# Reading a minibinder interface on a thioesterase

The surface this binder covers is a stretch of β-strands and adjoining loops, where exposed hydrophobic side chains lie among polar and charged ones. It belongs to a thioesterase from Actinomycetota, possibly one domain of a larger protein.

Target sequence: MIETASVTHVVTADDTALALGSGDLEVLATPRVLAWIEEATCAALDLQPGQTSVGTRVDLEHLAASPVGAEVTATATVLLTDGRLVRFQVVAQDASGTLLASGEVRRVVVDRERFLSRITPVGD

Starting minibinder, 88 residues: VTDAEADAGLSKKEKDERHIQRGFIRSFIEIAEELLERAKRKGKKDLIKTINEYLPIFRRTLREVGKYNPDDVYKFMYKVAQKIADQL

Co-folded model of the target and the binder:
């Protein structure tokens, strides 16, 4: 079975490179495209209670600009599951089907409590 | 023949669809190459044989994007991916 998920968002002023500080144009920011792509990768996983996933590698082309008001759909499709490592093909497209971004994302499925226990709190 | 030469005369939508398909095939080739190296280190002879059988086919499929029905290509690639995953 092919495991895939999509999420759709409309670009707002808060999603722009200007707003996020990743550039100075009022167009959809690359980091925001990645966030929506990762949302899709999370939606494509069937996690058990107590599990979560963390992104570990991103290889992304951001191929076209999108204005505020554009509808963007991010889609993630599982390429292979290798133990706890899941590798995804990812794309983002506008309402016309124009390719906005494409690439590969890796996520690792982990136990939530165990993962958090390994993180040293700041100021302790 | 370059991707630009193969795609000459196609609409933007058709070029985008080919770009997605080539990306998928390239990603899987990279996965298979990584798993081949791991299989060699672990002495997994059946997995080595499987990957060596299909890698040349994947590389040819990448060069020939546009020649075959995309759904048939995806079905084939996922079938091989499942066979590889079962041998891990």
């Amino acid at each position: 079975m092919i495991e895939t998920a999509s999420v759709t968002h409309v670009v707002t002023a808060d999603d722009t490179a200007l707003a996020l500080g990743s550039g100075d144009l009022e167009v959809l920011a690359t980091p925001r495209v990645l966030a929506w792509i990762e949302e899709a990768t999370c939606a494509a996983l069937d996690l058990q209670p107590g599990q979560t996933s963390v992104g570990t590698r991103v290889d992304l082309e951001h191929l076209a600009a999108s204005p505020v008001g554009a509808e963007v759909t991010a889609t993630a499709t599982v390429l292979l599951t290798d133990g706890r490592l899941v590798r995804f093909q990812v794309v983002a497209q506008d309402a016309s089907g124009t390719l906005l971004a494409s690439g590969e994302v890796r996520r690792v499925v982990v136990d939530r409590e165990r993962f958090l226990s390994r993180i040293t709190p700041v100021g302790d | 023949v370059t991707d630009a030469e193969a795609d000459a005369g196609l609409s933007k939508k058709e070029k985008d669809e080919r770009h997605i398909q080539r990306g998928f095939i390239r990603s899987f080739i990279e996965i298979a190459e990584e798993l081949l190296e791991r299989a060699k280190r672990k002495g997994k002879k059946d997995l080595i044989k499987t990957i060596n059988e299909y890698l040349p086919i994947f590389r040819r499929t990448l060069r020939e994007v546009g020649k075959y029905n995309p759904d048939d290509v995806y079905k084939f690639m996922y079938k091989v991916a499942q066979k590889i995953a079962d041998q891990l």

Nothing here is measured in a binding experiment; every structure and outcome is a computed prediction. The binder meets the target mainly through helices 2 and 4. Each mutant is made from, and compared with, the current lead, the best design so far.

## D to Q at position 16

What happens when an acid on helix 2 becomes a longer, neutral amide?

Result: The mutation is predicted to be helpful, and the mutant becomes the current lead. Glutamine keeps the packing and backbone hydrogen bond with target L99 and also reaches target L63, while neighboring contacts rearrange.

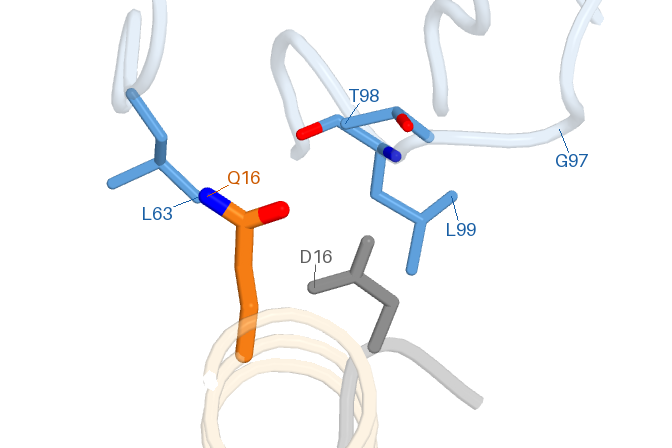
D to Q at position 16, old side chain gray and new orange, with target L63, G97, T98 and L99 in blue. Throughout, dashed lines are the polar contacts of just the one model drawn; the text follows the consensus of the predictions, so the two can differ.

## H to Q at position 19

Can glutamine stand in for histidine one turn along?

Result: The predicted effect is strongly negative. Histidine packs against and hydrogen-bonds to target E61, whereas glutamine rests on target L99. Binder I20 also loses target L63 and S102, so the cost may reflect a wider rearrangement.

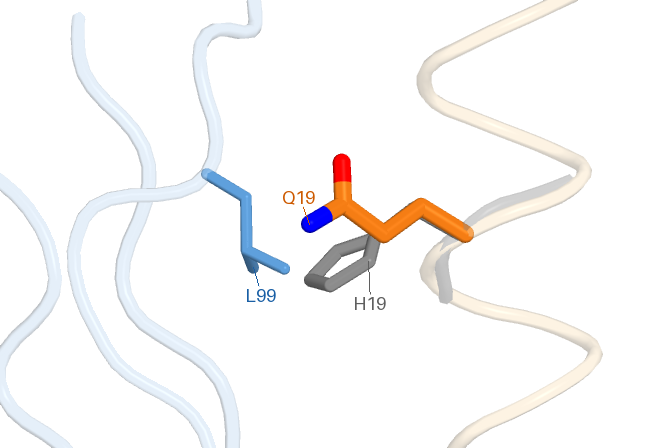
H to Q at position 19 beside target L99, with the old binder overlaid on the new pose.

## Q to F at position 16, Y to Q at 78, L to H at 88

What if helix 2, helix 4 and the last residue change together?

Result: This mutant is inferior by the score. Binder F16 cannot hydrogen-bond to target L99, Q78 trades tyrosine's broad packing for a bond to the target L79 backbone, and H88 leaves target D82. The pose shifts too, and no single mutation can be blamed.

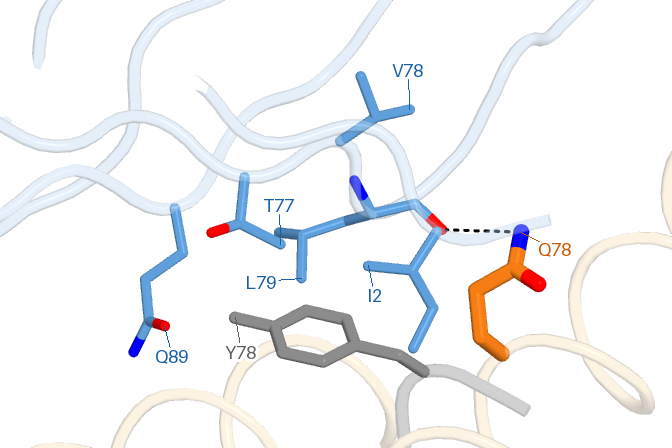
Y to Q at position 78, with target I2, T77, V78, L79 and Q89.

## A to R at position 85

How does a long, positive side chain fare on helix 4?

Result: By the model, the mutant is less likely to bind. Alanine grazes target L80 and T81; arginine lies against T81 but forms no salt bridge. An unpaired charge may contribute, as may binder Q16's lost packing against target L99.

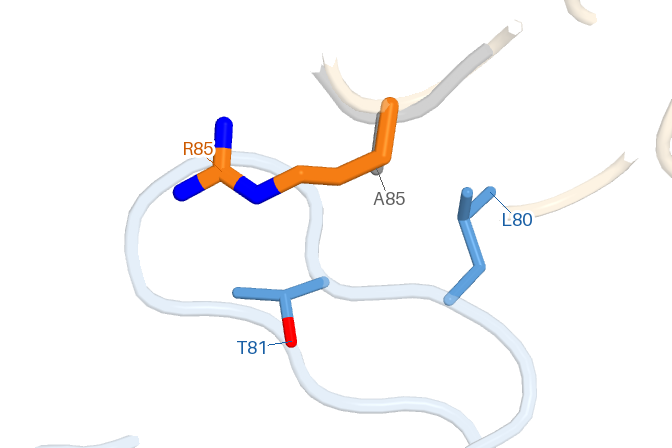
A to R at position 85, near target L80 and T81.

## S to K at position 27

What does lysine do in place of a small serine on helix 2?

Result: It is predicted to be very harmful. Serine's hydrogen bond to target E104 becomes a salt bridge, with added packing against target L79. That sounds attractive, but binder H19 and I20 lose contacts, suggesting that the bulk disturbs how the helix sits.

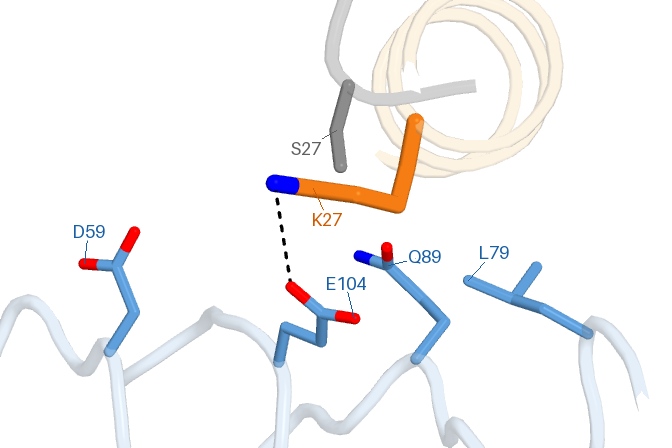
S to K at position 27, among target D59, L79, Q89 and E104.

## F to M at position 24, Y to F at 78

Does it matter if helix 2 loses a ring and helix 4 a hydroxyl?

Result: The pair is predicted to be harmless, but is not kept. Binder M24 lies against target L79 and Q89, giving up V91, S102 and G103. Binder F78 loses target Q89 but retains I2, T77 and L79. Both remain hydrophobic, which may suffice.

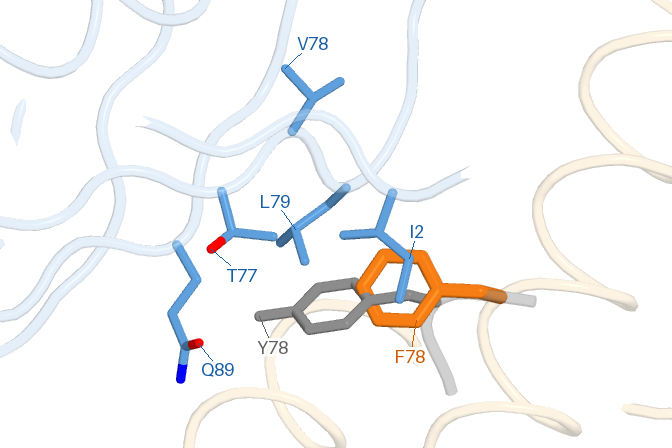
Y to F at position 78, with target I2, T77, V78, L79 and Q89.

## P to F at position 70, A to V at 81

What follows from two larger hydrophobic residues on helix 4?

Result: The predicted effect is positive, and both mutations join the current lead. Position 70 has no steady target contact before or after, and valine only brushes target L79 and L80, where alanine packs against L79. These contacts do not explain the gain. The pose shifts, however, bringing binder I20 onto target V91 and binder F24 onto target T77.

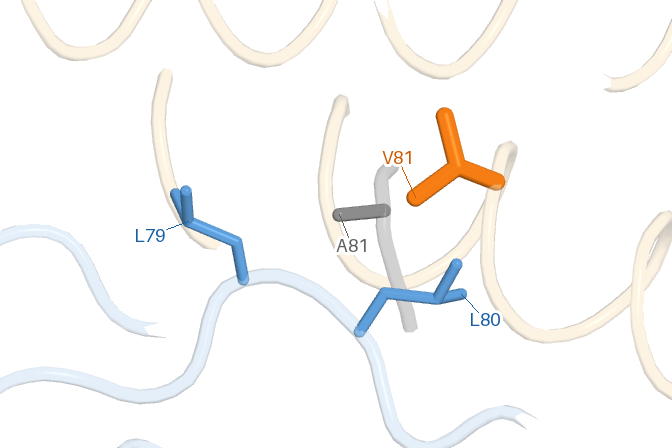
A to V at position 81, beside target L79 and L80.

## F to I at position 24, E to L at 34

Can branched hydrophobic residues replace a ring and an acid on helix 2?

Result: The mutant is far inferior by the score. Binder I24 keeps target Q89 but loses T77 and L79, and leucine cannot make glutamate's salt bridges to target R87 and R106. Either loss could be responsible.

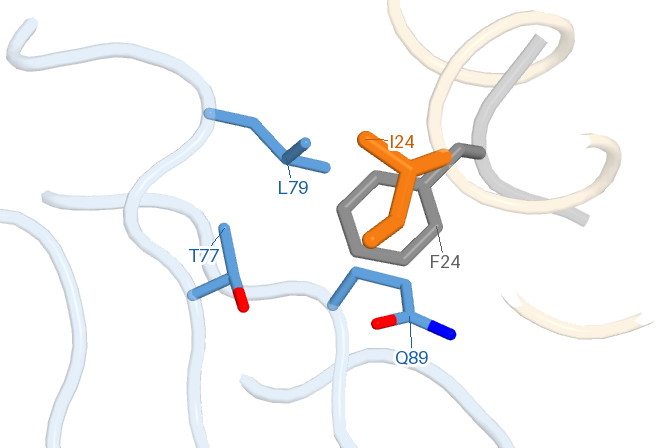
F to I at position 24, with target T77, L79 and Q89.

## I to E at position 31

How does helix 2 respond to an acid here?

Result: Binding becomes far less likely, by the model, which cannot place the binder reliably. Isoleucine nestles against target L79, L80 and R87. Glutamate might seem a partner for the arginine, but burying a charge beside the leucines probably costs too much.

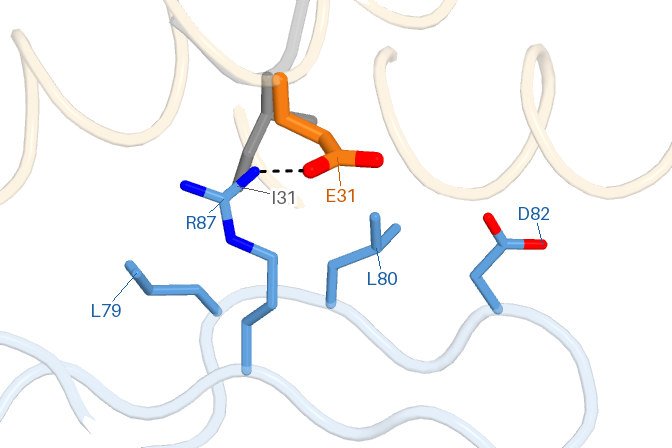
I to E at position 31, with target L79, L80, D82 and R87.

## F to L at position 24, Y to K at 78

What if these two aromatics become leucine and lysine?

Result: The combination is predicted to be harmful. Leucine keeps phenylalanine's partners, while lysine leaves target L79 for V78 and a salt bridge with target E3. Binder Q16 and H19 lose hold of target L99, which may outweigh the new bridge.

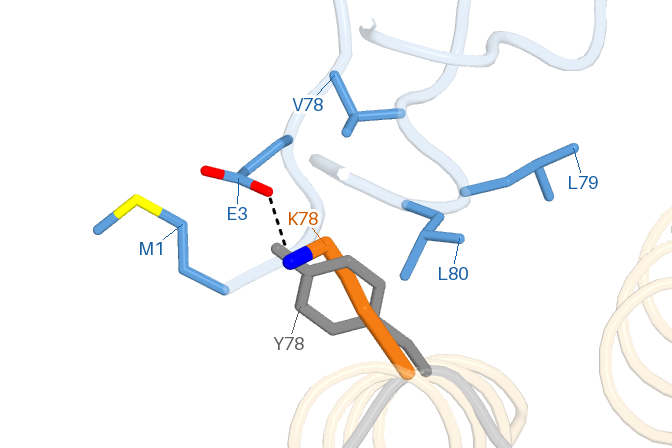
Y to K at position 78, near target M1, E3, V78, L79 and L80.

## D to L at position 71, Q to M at 82

How does a less polar helix 4 compare?

Result: It is inferior by the score. Leucine sits closer against target I2 than aspartate does, and methionine adds target L80 but gives up glutamine's hydrogen bond to the target T81 backbone. The extra packing may not repay that loss.

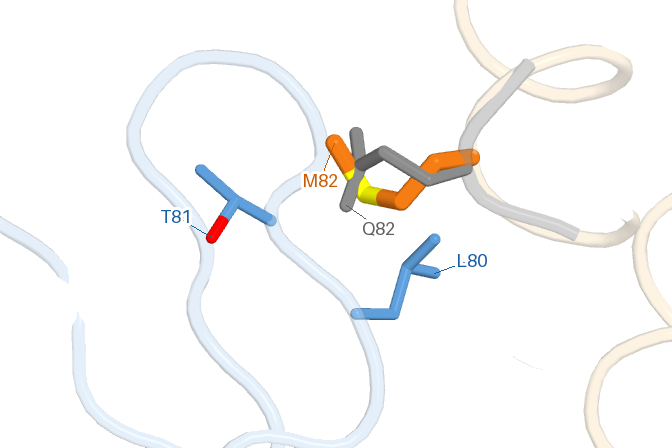
Q to M at position 82, beside target L80 and T81.

## H to Q at position 19, E to K at 30, A to R at 85

What happens when two earlier mutations accompany a charge reversal on helix 2?

Result: The mutant is superior by the score, and all three enter the current lead. Binder K30 replaces repulsion from target E104 with a salt bridge, though it sits near the target's positive R87 and R106. Binder R85 now packs against target L80 and pairs with target D82. Position 19 touches target L99 before and after, with no bond to target E61 to lose this time.

Two of these mutations are predicted to be harmful alone in an earlier lead. Lysine may compensate, or the shifted pose may suit them; this mutant cannot tell us which.

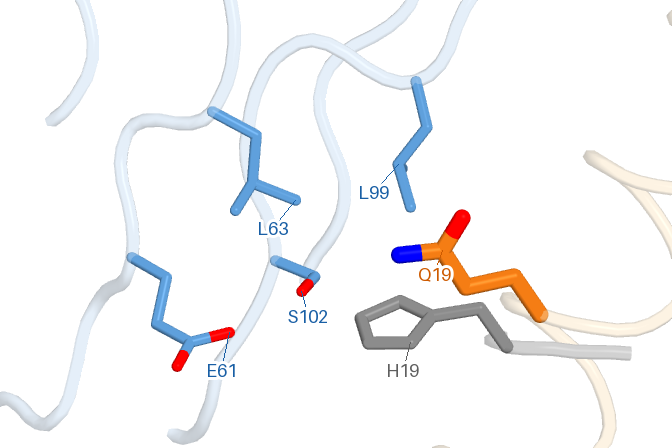
H to Q at position 19, with target E61, L63, L99 and S102.

## Y to R at position 78

Does arginine differ from tyrosine at this helix 4 site?

Result: The predicted effect is neutral, and tyrosine stays. Arginine preserves packing against target V78 and L79 and adds a salt bridge to target E3. Binder Y74 and K75 lose target I2, perhaps offsetting it.

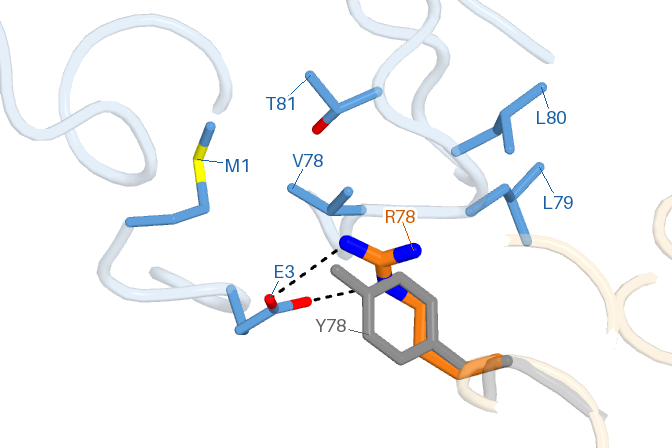
Y to R at position 78, with target M1, E3 and V78 through T81.

## I to Y at position 31, R to V at 38, Y to M at 78

What if helix 2 gains a ring and sheds a charge while helix 4 loses a ring?

Result: The predicted effect is strongly negative, and no reliable pose emerges. Tyrosine may be too large for isoleucine's place by target L79, L80 and R87, and valine cannot reproduce the salt bridge to target D82. Neither effect can be separated from methionine's.

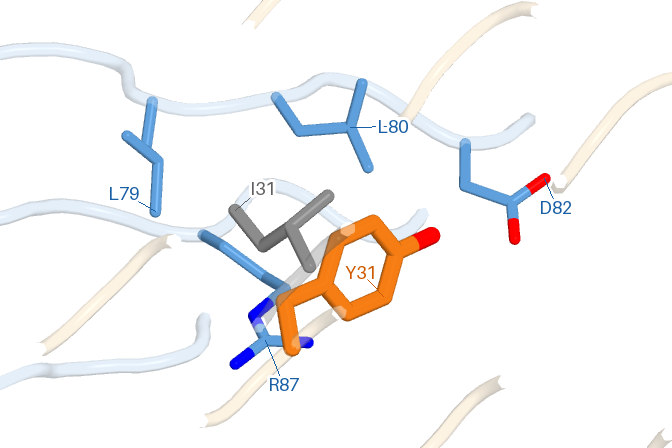
I to Y at position 31, among target L79, L80, D82 and R87.

## K to D at position 30, R to L at 85

What comes of replacing a positive charge on each helix?

Result: The model makes this mutant less likely to bind. Aspartate has no steady contact where lysine pairs with target E104. Leucine still touches target L80 and D82, but without a salt bridge. At least one of those charge pairs probably matters.

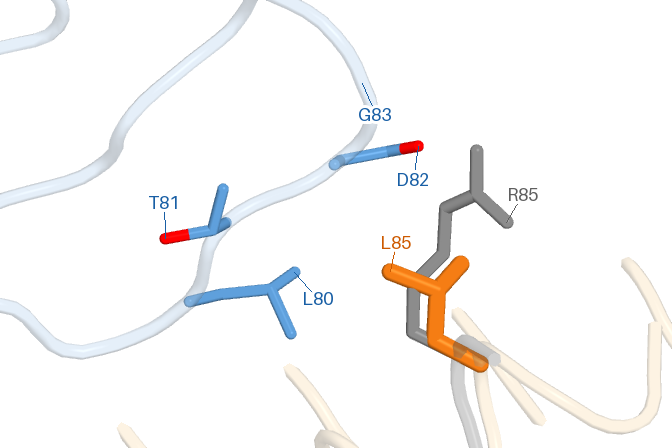
R to L at position 85, beside target L80, T81, D82 and G83.

## Q to D at position 16, Q to H at 19

What if both helix 2 positions revert to their starting residues?

Result: The score is about level, and the current lead stands. Aspartate keeps the bond to the target L99 backbone, and histidine regains its bond to target E61 without evident benefit.

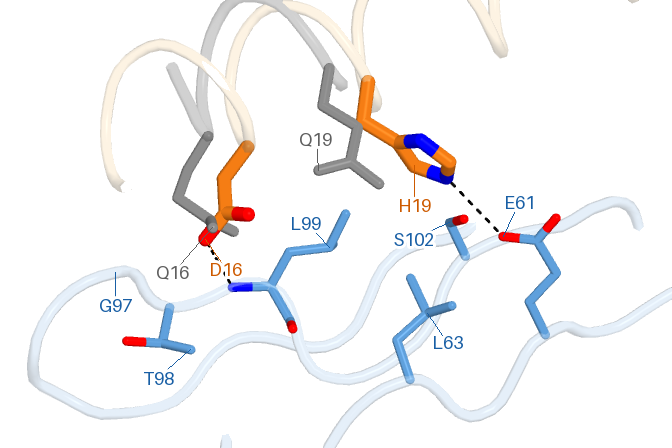
Q to D at position 16 and Q to H at 19, with target E61, L63, T98, L99 and S102.

## Q to D at position 16

And what does aspartate do alone?

Result: It is predicted to be harmless, and is not carried forward. Packing moves from target T98 to L99 while the backbone hydrogen bond persists. Glutamine's earlier advantage apparently depends on the surrounding design.

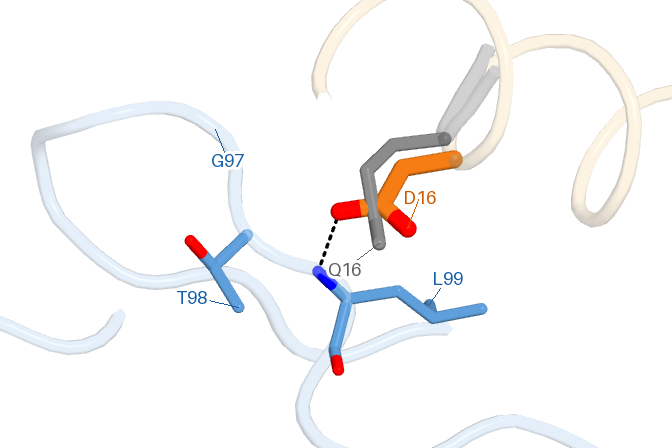
Q to D at position 16, near target G97, T98 and L99.

## G to S at position 23, F to S at 24, F to L at 28

How do two serines and a leucine fare in the middle of helix 2?

Result: Together they are predicted to be very harmful. Both serines hydrogen-bond to target Q89, and leucine keeps position 28 against target L79. However, binder F24's packing over target T77 and L79 disappears, as does binder K30's salt bridge. The new polar bonds seem a poor exchange.

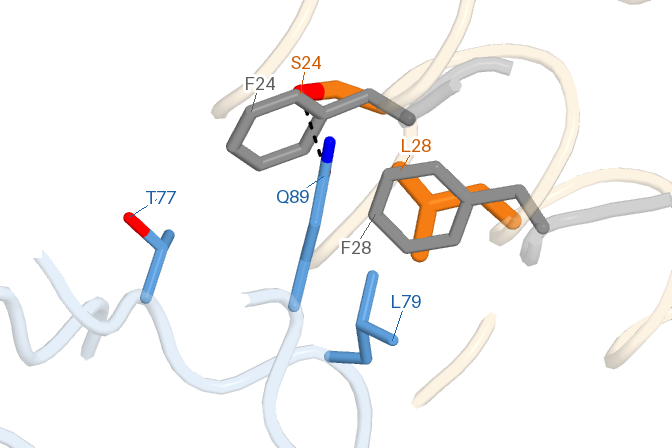
F to S at position 24 and F to L at 28, with target T77, L79 and Q89.

## Y to S at position 78

What happens when this helix 4 ring shrinks to serine?

Result: By the model, binding is about equally likely, and the current lead is unchanged. Tyrosine lies against target V78 and L79, while serine scarcely reaches L79, so that packing appears dispensable.

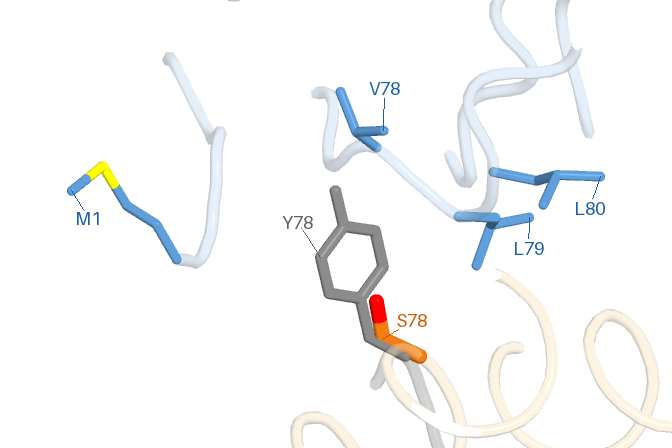
Y to S at position 78, with target M1, V78, L79 and L80.

## What does this target want from a binder?

The best design is the mutant that introduces Q19, K30 and R85, inheriting Q16, F70 and V81. It is far superior to the start by the score, and its interface is confidently predicted.

Final sequence: VTDAEADAGLSKKEKQERQIQRGFIRSFIKIAEELLERAKRKGKKDLIKTINEYLPIFRRTLREVGKYNFDDVYKFMYKVVQKIRDQL

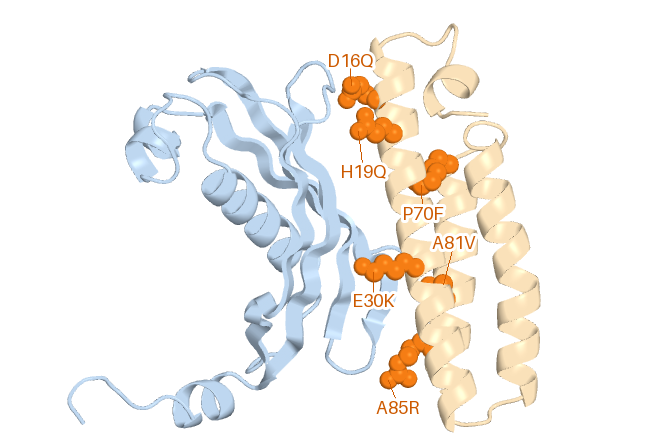
The final complex, with the target pale blue, the binder pale orange and side chains that differ from the start as orange spheres.

The predictions favor a hydrophobic center, with binder F24, F28 and I31 around target L79 and a small serine at position 27. Methionine at 24 is tolerated in one pairing, while mutants carrying isoleucine, leucine or serine there fall behind, always alongside other mutations. Nearby, binder I20 covers target V91 and L99, and either glutamine or aspartate at 16 bonds to the target L99 backbone.

Around that center, the favored design matches charges: binder K30 with target E104, binder E34 with target R87, and binder R38 and R85 with target D82. Binder Q82 adds a hydrogen bond to the target T81 backbone. Support for these pairings comes from combined mutations, so their separate worth is uncertain. Position 78 is permissive, accepting arginine or serine.

The predictions argue against an acid at 31, a bulky lysine at 27, and trading the outer polar pairs for hydrophobic packing. They also favor judging any new salt bridge or hydrogen bond by what the rest of the interface gives up for it.